Interviewer: This site mixes acidic side chains and arginines with a strand bearing tryptophan and leucine, so a binder must cover greasy surface without leaving charges stranded. The target is a TIGR02450 family Trp-rich protein from Pseudomonadaceae.

Its sequence is: MKQRQINPHKLLLSKWTAVQPRERQKHFIVTRVHTPEVETDPISQIDLQAVLTRRTWTLDWHELQDAECWLQGWQ

The starting nanobody is: QVQLQESGGGLVQPGGSLRLSCAASGFTFSDYAMYWVRQAPEKGLEWVSTIHRRGYFTYYKESVKGRFTVSRDNAKNTLYLQMNSLKPEDAAQYYCATIGIPGSGSSGNYRGQGTQVTVSS

Folding the sequences together gives this model.
């Protein structure tokens, strides 16, 4: 399985497509990249918002590297 | 219903080791990335580690990298955290956690009751 490369410092406002949409929530946008409490820690948490419903999930950005689950862009 | 139950905490000396377990039920465990988080007194929840839903990739906060190893056994619905070279700053209540699949119903933010890790000389 290939893991796409992502620069987490460029994730804000990036667009994503769920490979298997749920409840018609296919297109998503990153609305927040959380600043780590400890400056030396890597970025981990982002907010990913469904465009259709405006519902938001906070998750580890590494989940976007899984091409079985996510496509880059709104496709 | 979703249940996550941590175990394996205890009291160890600095430099010691512990292996935490998290038993999961009530959901399809292999569909979810899993997380370890911890909370020390007077501090917020601190992310420790993430493991891919199939175990293909693991990620760690910098201060635990090389000392902690996250793993999962999807056939047994169990998440693990092997903690070596424990330091006083690792003392905390440790929780396993998952976030629902984006786009699924409610957020699905779940964690267990936690297990206590105490490190003292």
């Amino acid at each position: 399985m290939k893991q796409r490369q992502i620069n987490p410092h460029k994730l804000l406002l990036s667009k994503w497509t769920a490979v298997q949409p749920r409840e018609r929530q296919k297109h998503f946008i990153v609305t927040r990249v959380h600043t780590p409490e400890v400056e030396t820690d890597p970025i981990s948490q982002i907010d990913l918002q469904a465009v259709l419903t405006r519902r938001t999930w906070t998750l580890d950005w590494h989940e976007l590297q899984d091409a079985e689950c996510w496509l880059q862009g709104w496709q | 219903q979703v249940q996550l139950q941590e175990s394996g905490g205890g009291l160890v000396q600095p430099g010691g080791s512990l292996r935490l377990s998290c038993a999961a039920s009530g959901f399809t465990f292999s569909d979810y990335a899993m997380y370890w988080v911890r909370q020390a007194p007077e501090k917020g929840l601190e992310w420790v580690s993430t493991i891919h839903r199939r175990g293909y990739f693991t990620y760690y906060k910098e201060s635990v990298k090389g000392r902690f190893t996250v793993s999962r056994d999807n056939a047994k619905n169990t998440l693990y955290l092997q903690m070596n070279s424990l330091k006083p700053e690792d003392a905390a209540q440790y929780y396993c956690a998952t976030i629902g699949i984006p786009g699924s119903g409610s957020s699905g933010n779940y964690r267990g009751q936690g297990t206590q890790v105490t490190v003292s000389s």

What evidence are we discussing?

Designer: Every structure and outcome here is computed, and none is measured. Numbering runs sequentially along each chain, without an antibody scheme. Each step is compared with the best design so far, the reference.

Interviewer: Take G105S/S107T, in CDR3. The binder's G105 backbone hydrogen-bonds to target R55, and S107 grazes target W57. Should this pair be avoided?

Designer: Not necessarily; it's predicted to be neutral. S105 has no lasting contact, while T107 still grazes W57. The lost hydrogen bond seems dispensable, and the reference stays.

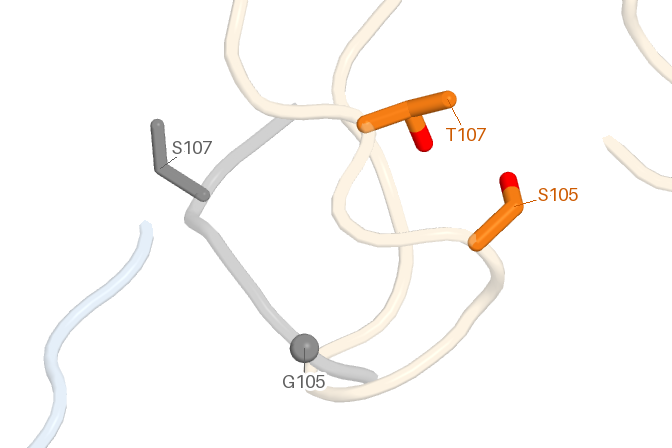
G105S/S107T, with old side chains gray and new ones orange; target residues, blue in other close-ups, are too distant to be drawn. Only one of the repeated predictions is pictured each time, with dashes for its possible hydrogen bonds; the text counts only contacts that most of the models share.

Interviewer: In CDR2, F57 rests against target M1 and Q3; in CDR3, I99 meets target L59. Does F57Y/I99P reduce affinity?

Designer: No, predicted affinity rises greatly, and this becomes the reference. Both positions keep their partners, Y57 adds a hydrogen bond to the M1 backbone, and binder Y35 now reaches target L59. Proline may stiffen the base of CDR3, but neither edit is isolated.

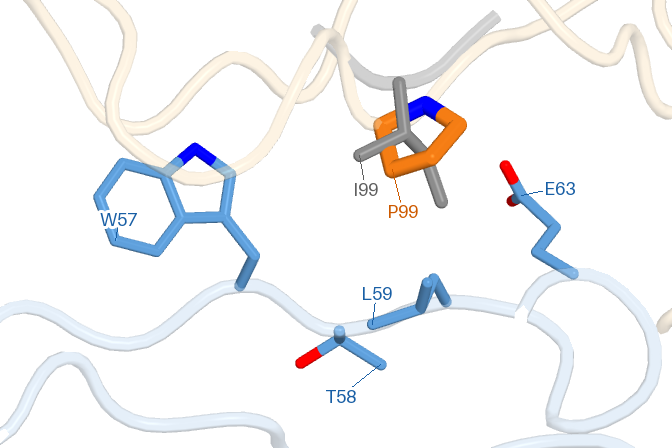
I99P beside target W57, T58, L59 and E63.

Interviewer: A33, in CDR1, touches target E63, and G105 has its backbone bond to target R55. Weaker or stronger with A33S/G105P?

Designer: Neither, by prediction, so the reference holds. S33 hydrogen-bonds to E63 and P105 keeps the backbone bond, but binder P99 leaves target L59. Gains and losses may cancel.

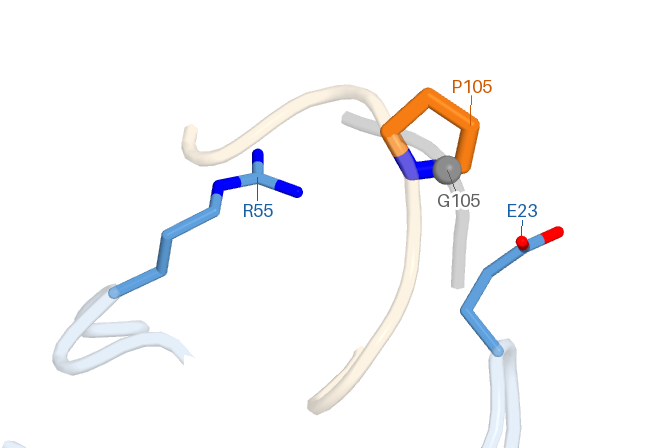
G105P with target E23 and R55.

Interviewer: Y59, in CDR2, hydrogen-bonds to target Q3 and Q65 and leans on target H62. Tighter or looser after Y59F?

Designer: Far looser, as modelled, and the edit is dropped. The binder can't be placed reliably. Only a hydroxyl is removed, so its bonds to the two glutamines probably help anchor this reference.

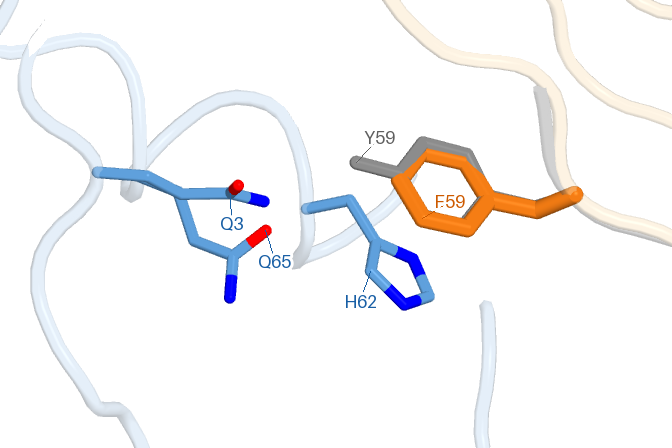
Y59F with target Q3, H62 and Q65.

Interviewer: H52, in CDR2, touches target M1 and hydrogen-bonds to target D66; I101, in CDR3, lies against target R22. Should H52T/I101S be avoided?

Designer: Yes, predicted binding drops. S101 hydrogen-bonds to target E63 and touches target W70, but T52 scarcely reaches D66, and binder Y35 loses target L59 and the D60 backbone. Those losses may outweigh the new bonds.

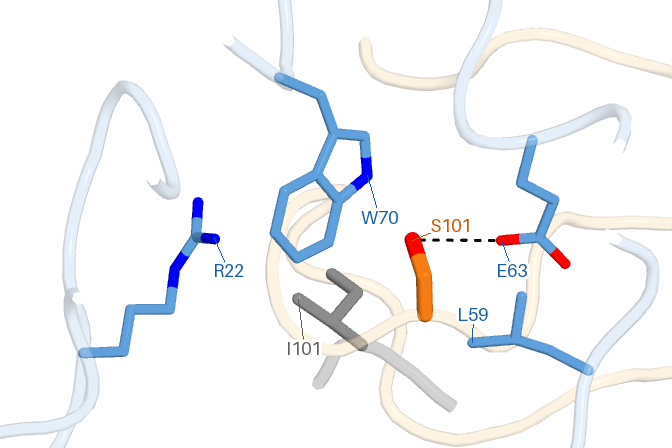
I101S among target R22, L59, E63 and W70.

Interviewer: In CDR3, the G103 backbone bonds to target Q25, and S106 brushes target R55 and W57. Does G103E/S106V reduce affinity?

Designer: No, computed affinity seems steady, and the reference stands. E103 forms a salt bridge with target R22, V106 finds no stable partner, and binder P102 loses target F28 and W70. It looks like an even trade of packing for charge pairing.

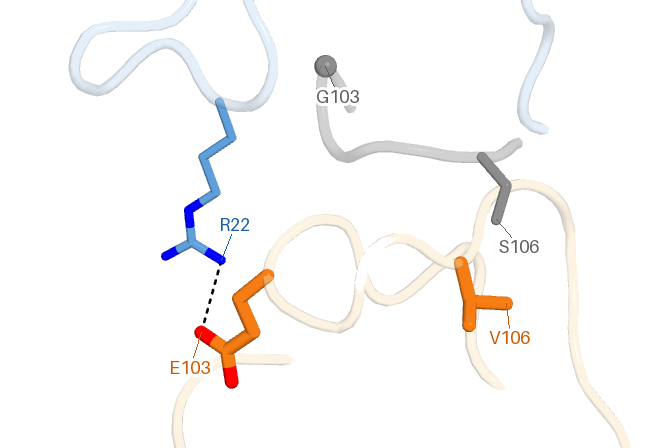
G103E/S106V with target R22.

Interviewer: T50, in CDR2, touches and hydrogen-bonds to target D60, while G103 bonds to target Q25. Weaker or stronger with T50I/G103K?

Designer: Much weaker in the prediction. The binder shifts, I50 presses against target D60 and E63, and K103 only skims target T56 and W57. Replacing a hydroxyl with hydrocarbon beside two acids is plausibly costly, though the lysine may contribute.

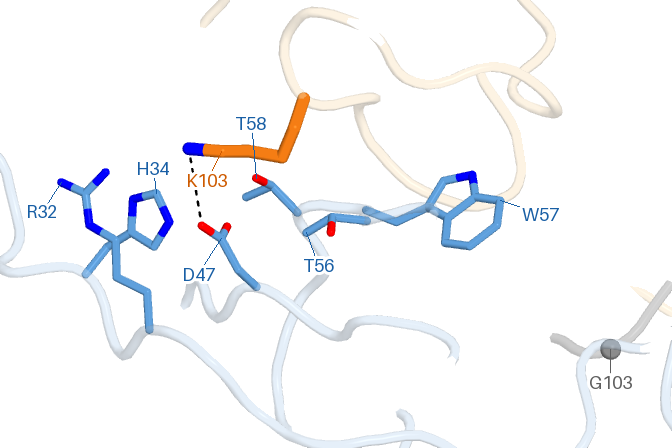
G103K near target D47, T56, W57 and T58.

Interviewer: Y57 touches target M1 and Q3 and bonds to the M1 backbone. P102, in CDR3, nestles against target F28, L48, W57 and W70. Tighter or looser after Y57F/P102Y?

Designer: Tighter, as predicted by the modelled complex, and both edits enter the reference. F57 keeps the packing without the bond. Y102 lies on target W57 and T58, and binder Y32 gains a hydrogen bond to target R22. A broad ring may suit that strand, although the credit can't be divided.

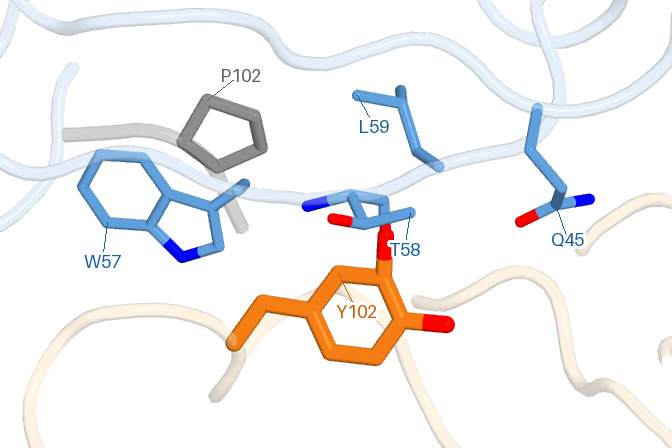
P102Y with target Q45, W57, T58 and L59.

Interviewer: R53, in CDR2, forms salt bridges with target D66 and E68 and touches target C69; G103 now grazes target T56 and W57. Should R53K/G103R be avoided?

Designer: Yes, predicted binding falls steeply. K53 keeps E68 and C69 but loses D66, and R103 holds nothing steadily. Arginine's forked tip probably spans two acids better than lysine can; losing glycine's flexibility could also hurt.

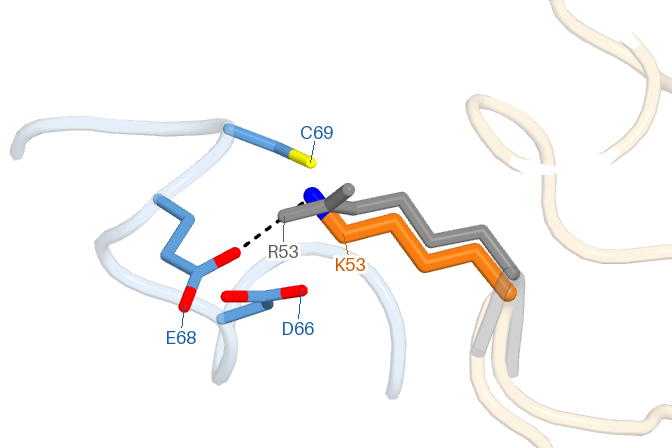
R53K with target D66, E68 and C69.

Interviewer: R53 has those same partners, and nearby Y56 rests on target M1. Does R53Y/Y56N reduce affinity?

Designer: Yes, computed affinity decreases sharply. No trustworthy arrangement emerges, so I can only infer that losing both a charge facing the acids and a ring against methionine undermines CDR2.

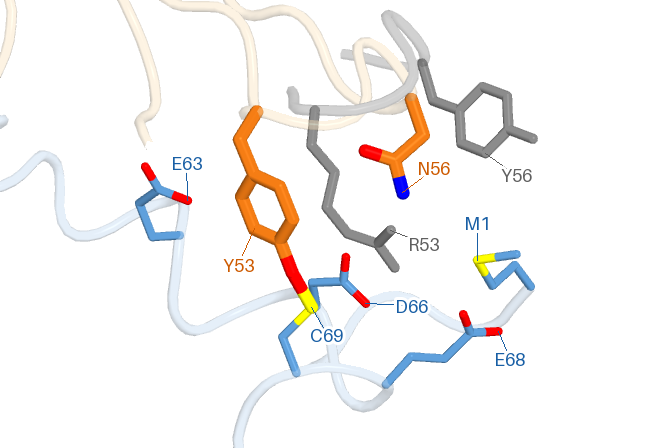
R53Y/Y56N with target M1, D66, E68 and C69.

Interviewer: S104, in CDR3, has no lasting target contact. Weaker or stronger with S104Y?

Designer: Stronger, by prediction, and it becomes the reference. Y104 lies against target R55, while binder K61 switches its salt bridge from target D41 to E37. Aromatic rings pair well with arginine's flat, charged tip, which likely explains the gain.

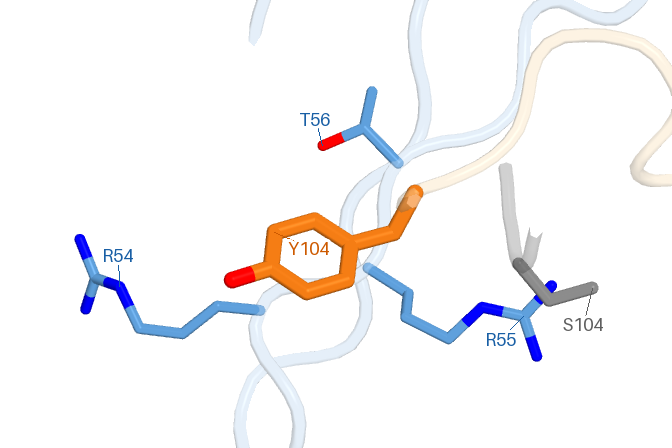
S104Y beside target R54, R55 and T56.

Interviewer: With Y104 on target R55, is binding tighter or looser after Y104L?

Designer: Looser, as computed, so tyrosine stays. L104 makes no steady contact, and binder K61 loses target E37. Hydrophobic bulk alone apparently can't replace the ring.

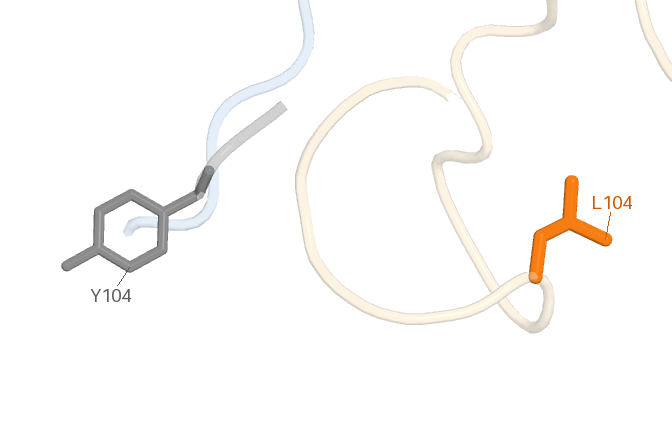
Y104L, with no target residue close enough to be drawn.

Interviewer: Y56 and F57 both touch target M1, and F57 also meets target Q3. Should Y56N/F57Y be avoided?

Designer: Yes, expected binding drops heavily. N56 hardly reaches M1, and Y57 keeps only Q3. Since an earlier reference accommodates Y57, losing the ring at 56 is the likelier cause.

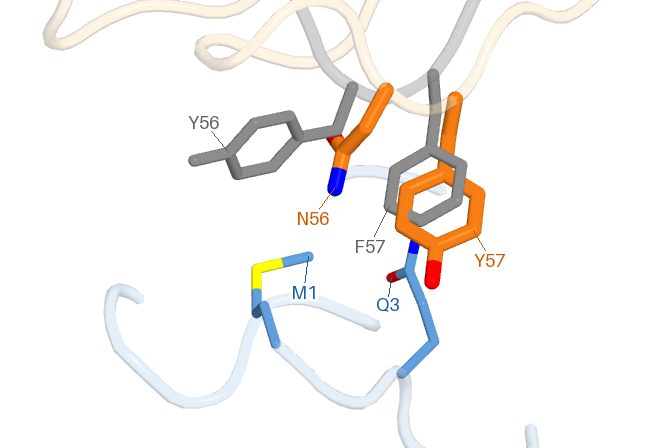
Y56N/F57Y with target M1 and Q3.

Interviewer: Y35, in CDR1, covers target L59, D60 and E63, hydrogen-bonding to E63 and the D60 backbone. Y104 sits on target R55. Does Y35E/Y104F reduce affinity?

Designer: Yes, predicted affinity decreases greatly, and the binder's placement becomes uncertain. I suspect the glutamate, which removes a ring and brings negative charge toward two acids. Y104F is chemically milder, but isn't tested alone.

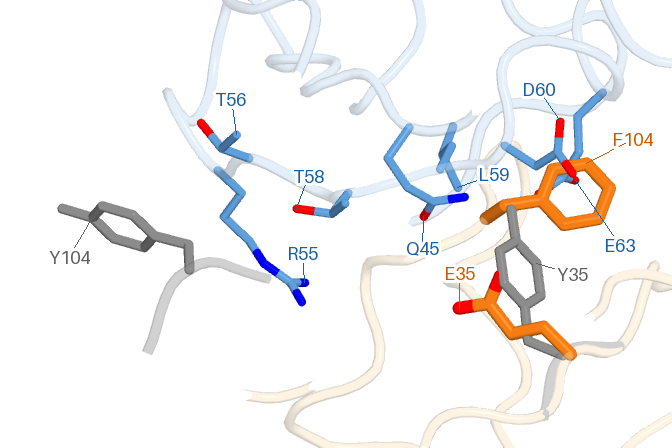
Y35E/Y104F with target R55, L59, D60 and E63.

Interviewer: In CDR1, Y32 hydrogen-bonds to target R22 and A33 touches target E63. Weaker or stronger with Y32S/A33K?

Designer: Far weaker, as modelled. K33 gains salt bridges to target E63 and D66, but S32 loses R22, the binder shifts, and its Y35 leaves target L59 and D60. Lysine may be too long for a spot that accepts alanine or serine.

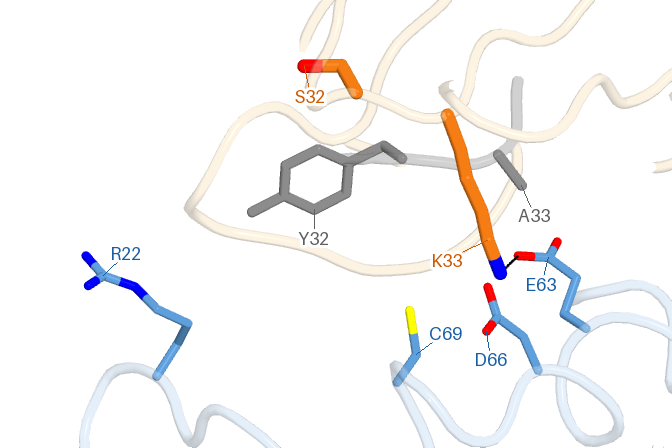
Y32S/A33K with target R22, E63, D66 and C69.

Interviewer: F57 lies against target M1 and Q3, and G103 brushes target W57. Tighter or looser after F57R/G103L?

Designer: Looser, by prediction, leaving the reference unchanged. R57 touches and hydrogen-bonds to Q3 but abandons M1, and L103 merely grazes target E23. Uncovering the methionine may cost more than the bond repays, though either edit could be responsible.

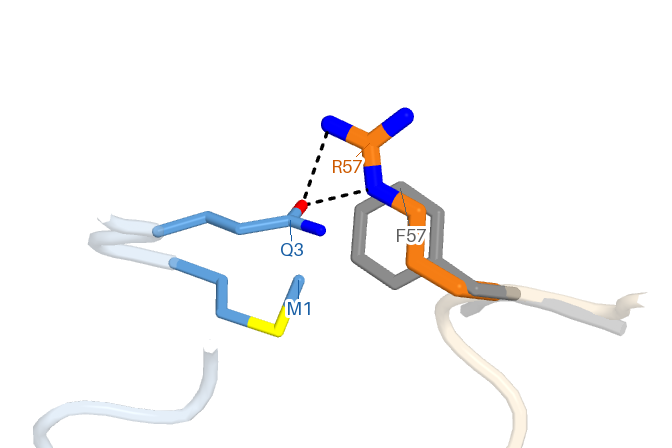
F57R with target M1 and Q3.

Interviewer: Which design ranks highest overall?

Designer: The one carrying I99P/P102Y/S104Y, predicted to bind far better than the start, with a confidently modelled interface.

Its sequence is: QVQLQESGGGLVQPGGSLRLSCAASGFTFSDYAMYWVRQAPEKGLEWVSTIHRRGYFTYYKESVKGRFTVSRDNAKNTLYLQMNSLKPEDAAQYYCATPGIYGYGSSGNYRGQGTQVTVSS

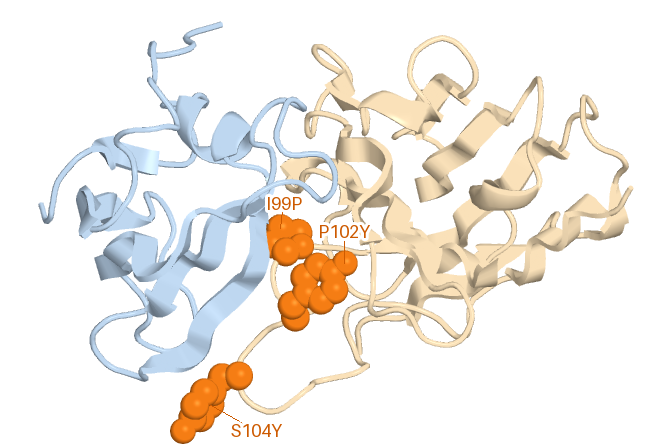
The final complex, target pale blue and binder pale orange, with the I99P/P102Y/S104Y side chains as orange spheres.

Interviewer: What does this target want from a binder?

Designer: The predictions favor hydrogen-bond donors facing its acids: binder Y35 and T50 around target D60 and E63, and binder H52 and R53 at target D66. They favor rings at binder 56 and 57 over target M1, and tyrosine at 104 against target R55. Tyrosine is also preferred at binder 59, although the final model shows only its packing against target H62. Binder P99 and Y102 each arrive in a favorable pair, yet neither shows a steady contact in that model, so contacts leave their contribution unexplained.

The predictions also favor keeping binder 33 small, and argue against an acid at 35, a purely greasy side chain at 50 or a positive charge at 103, though all that evidence comes from paired edits. An extra salt bridge is not expected to help if it pulls the binder's Y35 off the target strand.